# Side-chain changes in a nanobody against a grass SKP1 protein

The target is an SKP1 component POZ domain-containing protein from the grasses (Poaceae), possibly a single domain of it: MAERSDTEADFVVLRCFDGEEFRVPSALARRSEVVTAGVGAGERVVPVPGAVAGRVLAAVIAYWANRDGAAAADAGRYDEEYVAGLSHDMRVDVINAAYHLNERSLLELFA

The starting binder is a nanobody (VHH): EVQLVESGGGVVQPGGSLRLSCAASGFLIYVYNMYWYRQAAGIERELIAAINIFGNIKYVDSVKGRFTISRDNSENTMYLQMNSLRAEDTGLYYCARGRRGGKLGVDPEDMGSWGQGTLVTVSS

The site is mostly helical. Target residues A58, A59, I61, A62, A65 and N66 lie along one helical stretch and Y82 and G85 on another, flanked by F22 on a strand and L86 in a loop. The nanobody meets them with Y30 and V31 in CDR1, I53 and F54 in CDR2, G101 in CDR3 and N73 in the framework. Numbering runs sequentially along each chain and follows no antibody scheme.

All structures and outcomes here are model predictions, so experiments might show different effects on binding. Each trial changes the template, meaning the best design so far, and is ranked against it.

## Trial 1: V31I

Changing V31 in CDR1 to isoleucine ranks lower. The valine sits against target I61, A62 and A65 while its backbone hydrogen bonds to N66. With isoleucine, no reliable pose emerges, which suggests that the extra carbon fits poorly against this helix.

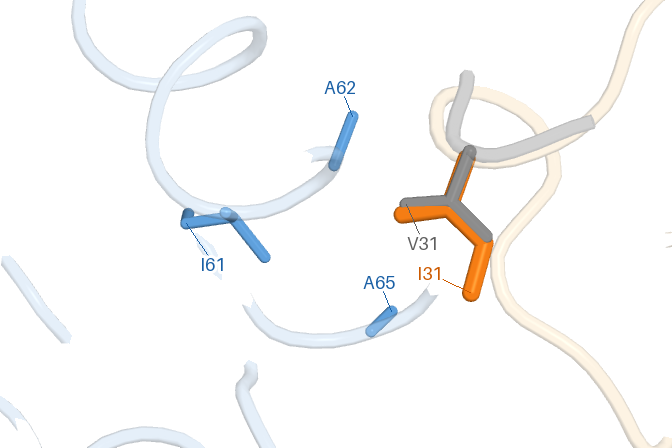
V31I beside target I61, A62 and A65, with the old side chain gray, the new one orange and target residues blue. Only one of the repeated predictions is pictured each time, with dashes for its possible hydrogen bonds; the description keeps to bonds found in a majority of the models.

## Trial 2: G101E

With G101E in CDR3, the design ranks lower. The glycine backbone hydrogen bonds to target N66, whereas the glutamate variant cannot be placed with confidence. A side chain may hinder the loop's close approach.

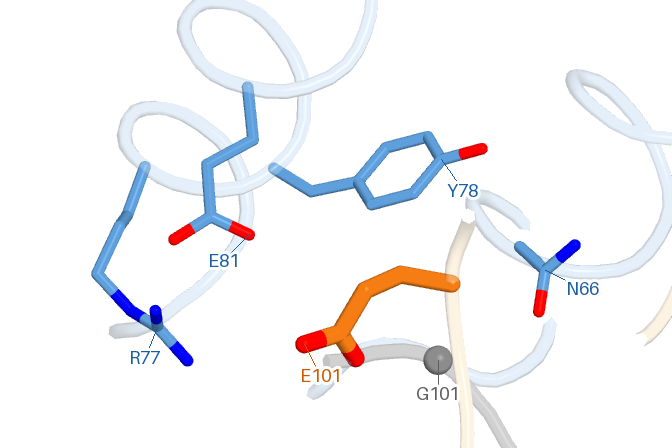
G101E with target N66, R77, Y78 and E81.

## Trial 3: F54Q

The CDR2 change F54Q ranks lower. Phenylalanine covers a largely nonpolar patch formed by target A59, Y82, G85 and L86. A polar amide probably suits that patch less well, though the variant's pose is too uncertain to confirm this.

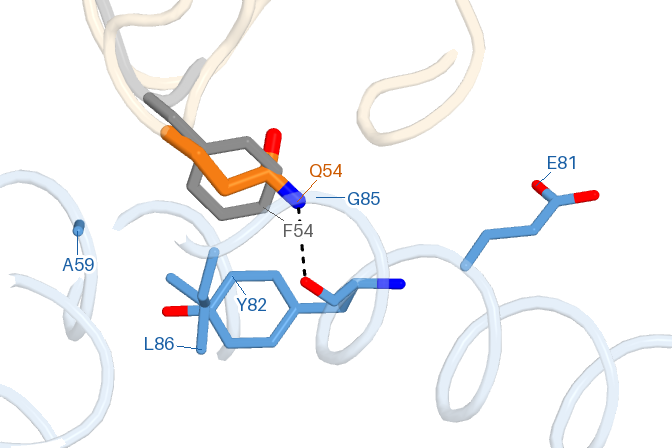
F54Q among target A59, E81, Y82, G85 and L86.

## Trial 4: Y30L

Leucine in place of Y30 in CDR1 ranks far lower. The tyrosine rests on target F22, A58 and I61, and without it the prediction yields no dependable complex. Leucine is hydrophobic but branched, so the flat ring may be what matters.

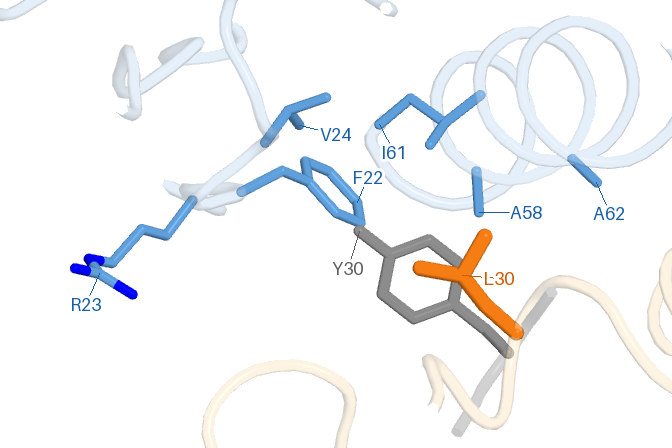
Y30L with target F22, R23, V24, A58, I61 and A62.

## Trial 5: Y30F

At the same position, Y30F ranks higher and enters the template. Phenylalanine touches target F22, A58 and I61, just as tyrosine does, so the contacts alone do not explain the gain. Plausibly, removing the hydroxyl spares a polar group from giving up water in nonpolar surroundings.

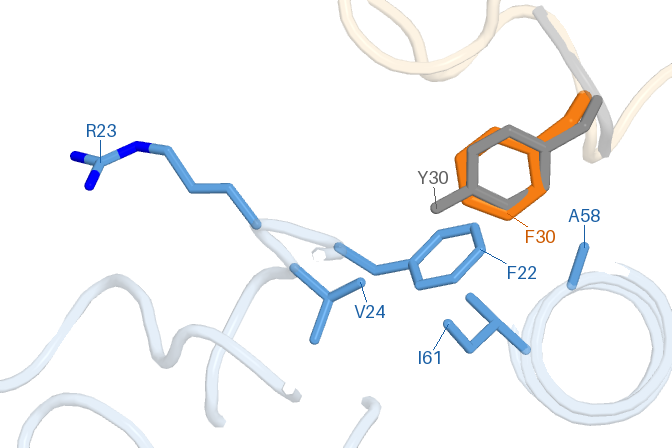
Y30F with target F22, R23, V24, A58 and I61.

## Trial 6: V31I

Repeated on the template carrying F30, V31I ranks far lower. Valine's packing against target I61, A62 and A65 and its backbone bond to N66 again give way to an uncertain pose. The neighbouring change evidently does nothing to accommodate isoleucine.

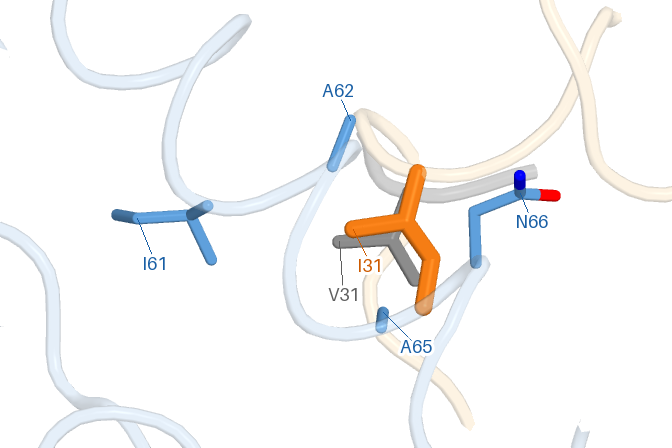
V31I beside target I61, A62, A65 and N66.

## Trial 7: F30N

The design ranks far lower with F30N in CDR1. The ring spanning target F22, A58 and I61 becomes a short, polar amide, and no trustworthy pose results. Together with the leucine variant, this points to a need for an aromatic ring.

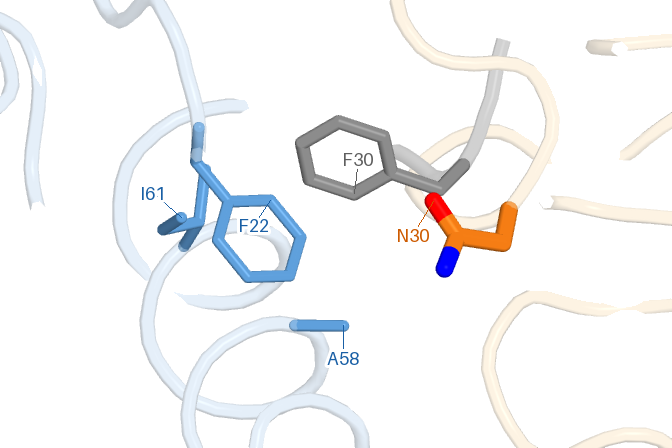
F30N facing target F22, A58 and I61.

## Trial 8: Y32L

Replacing Y32 in CDR1 with leucine ranks higher, and the change is carried forward. Tyrosine has no consistent contact with the target, and leucine only grazes target N66. That hardly accounts for the gain, although a smaller residue might help the nearby binder loops settle.

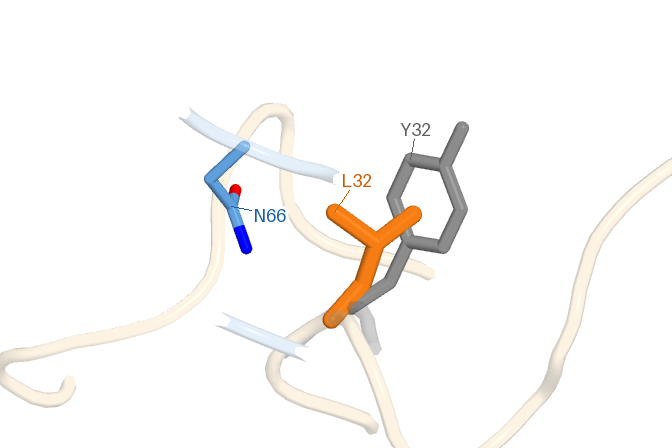
Y32L near target N66.

## Trial 9: G101S

Serine at position 101 of CDR3 ranks far lower. In the current template, the G101 backbone hydrogen bonds to target Y78 as well as N66. Serine loses those bonds and merely brushes target E81. Since even a small side chain is costly, the loop may need a backbone shape that glycine adopts most easily.

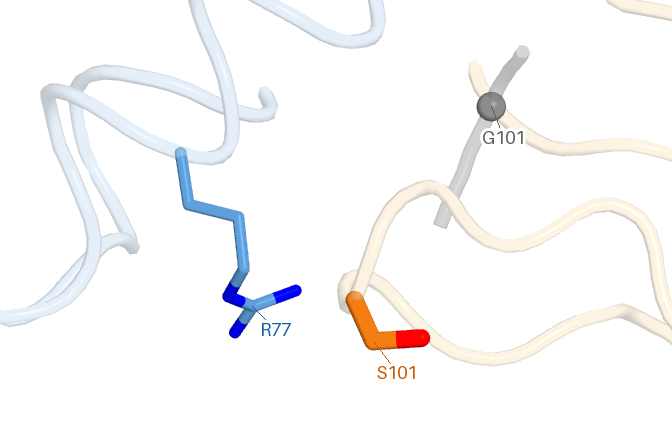
G101S near target R77, with the old binder laid onto the new pose.

## Trial 10: G101K

G101K ranks lower than the template. The backbone bonds to target N66 and Y78 disappear, and lysine brings its positive charge near target R77, where repulsion is likely. Binder R100 gains a contact with target G69, apparently too little to compensate. Acidic, neutral and basic replacements all fall short, suggesting that the loss of glycine is the shared problem.

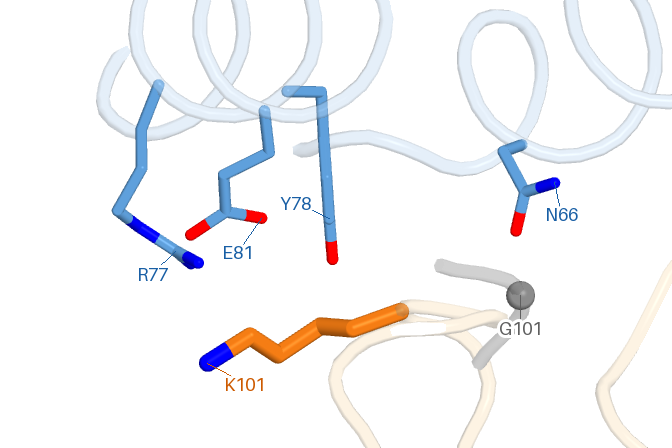
G101K with target N66, R77, Y78 and E81, the old binder superimposed on the new pose.

## Trial 11: G98S

Elsewhere in CDR3, G98S ranks higher and joins the template. Neither residue makes lasting contact with the target, so the interface offers no direct explanation. Serine is less flexible than glycine and could steady the loop, but that is conjecture.

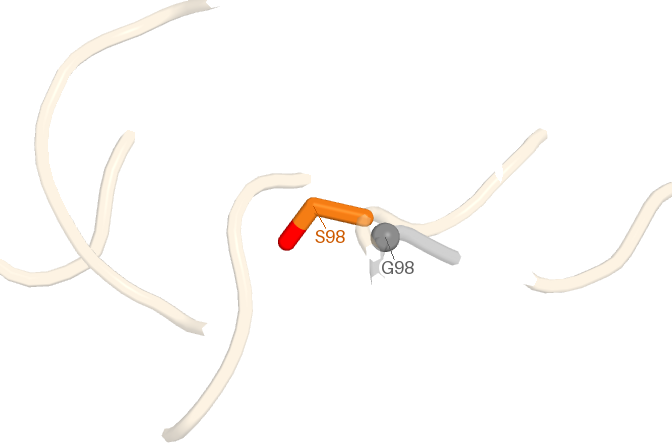
G98S, with no target residue close enough to be drawn.

## Trial 12: F54M

Methionine in place of F54 in CDR2 ranks lower. The template's ring now reaches target M90 along with A59, Y82, G85 and L86. Methionine retains Y82, L86 and M90 but lets go of A59 and G85. A slender hydrophobic chain seems to cover this patch less fully than a broad ring.

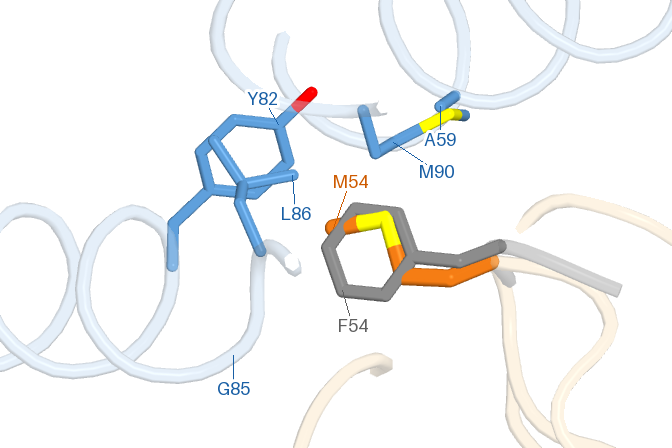
F54M among target A59, Y82, G85, L86 and M90.

## Trial 13: I53L

The CDR2 change I53L ranks far lower. Isoleucine bridges target A62 and Y82, while leucine reaches only A62. In addition, binder F54 loses target M90, and binder G101 loses its backbone bond to target Y78. These side chains are isomers, so the position of the branch probably affects how the surrounding interface seats.

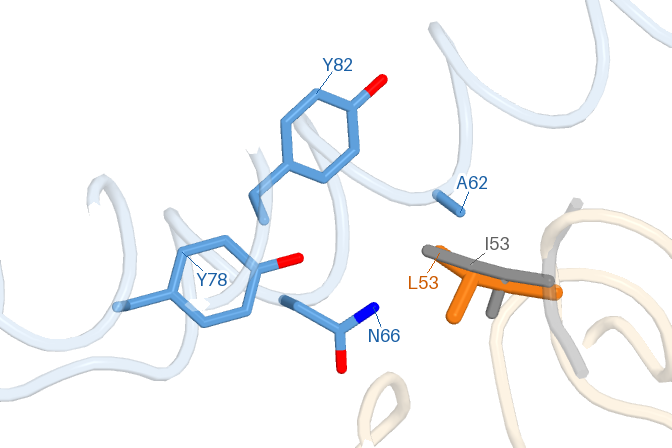
I53L with target A62, N66, Y78 and Y82.

## Trial 14: R100G

With R100G in CDR3, the design ranks far lower. Arginine lies against target Y78 and forms a salt bridge with E81, a pairing suited to its long chain and charged tip. Glycine offers neither and only skims target N66. Binder G101 also loses its bond to target Y78, so arginine may help hold its neighbour in place.

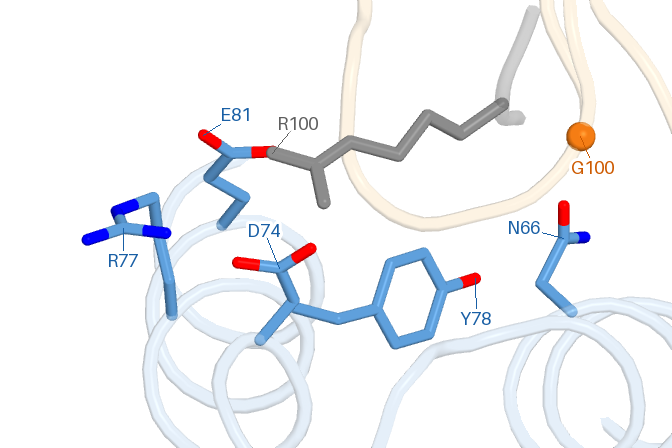
R100G with target N66, D74, R77, Y78 and E81.

## Trial 15: F54S

Changing F54 in CDR2 to serine ranks far lower. Serine still touches target L86 and M90 and hydrogen bonds to the G85 backbone, but the packing against A59 and Y82 is gone.

Elsewhere, binder N52 gains a hydrogen bond to the target G85 backbone, and binder K103 pairs backbone to backbone with target E81. Binder R100 comes near the like-charged target R77. The added hydrogen bonds apparently cannot offset the lost ring and this possible repulsion.

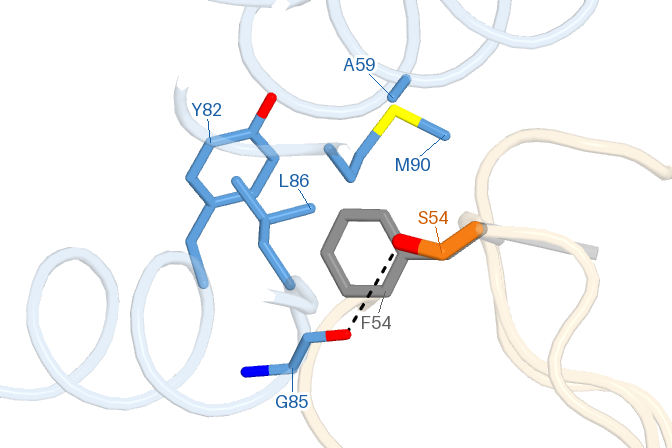
F54S among target A59, Y82, G85, L86 and M90.

## Trial 16: V31M

In CDR1, V31M ranks lower. Methionine keeps target A62, A65 and the backbone bond to N66, but trades target I61 for target L28. As with isoleucine, a larger residue seems to fit the helix less snugly than valine.

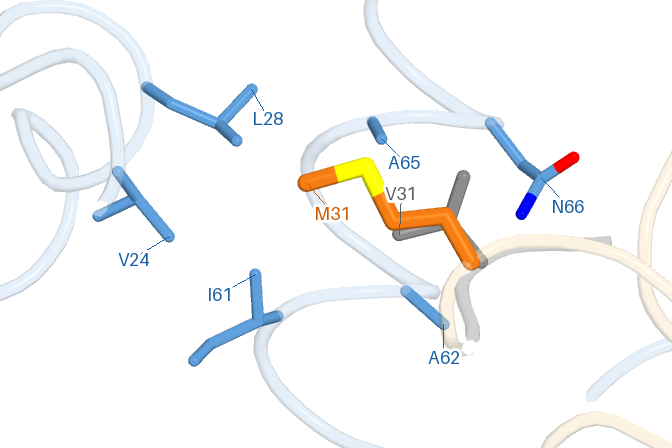
V31M with target V24, L28, I61, A62, A65 and N66.

## The final design: Y30F+Y32L+G98S

The best design carries Y30F+Y32L+G98S, ranks far higher than the start and has a confidently predicted interface.

Its sequence is: EVQLVESGGGVVQPGGSLRLSCAASGFLIFVLNMYWYRQAAGIERELIAAINIFGNIKYVDSVKGRFTISRDNSENTMYLQMNSLRAEDTGLYYCARSRRGGKLGVDPEDMGSWGQGTLVTVSS

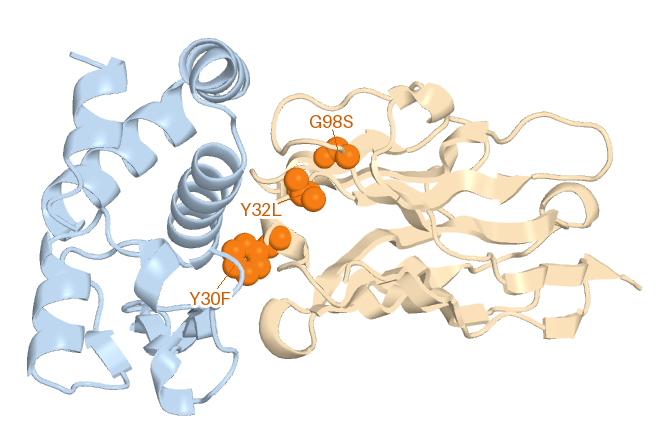
The whole final complex, with the target pale blue, the binder pale orange and side chains that differ from the start as orange spheres.

## What this target wants from a binder

The predictions favor a closely fitted hydrophobic core. In CDR1, that means phenylalanine at 30 against target F22, A58 and I61, and a compact valine at 31 against target I61, A62 and A65. Binder L28 also touches target V24, though no trial tests it. In CDR2, isoleucine at 53 spans target A62 and Y82, and phenylalanine at 54 covers target A59, Y82, G85, L86 and M90.

At the polar edge, they favor arginine at 100 for target Y78 and E81, and glycine at 101 for backbone hydrogen bonds to target N66 and Y78. Leucine at 32 and serine at 98 help with little or no direct contact.

The predictions disfavor losing the ring at binder position 30 or 54, enlarging 31, moving the branch at 53, removing the side chain at 100 and adding one at 101.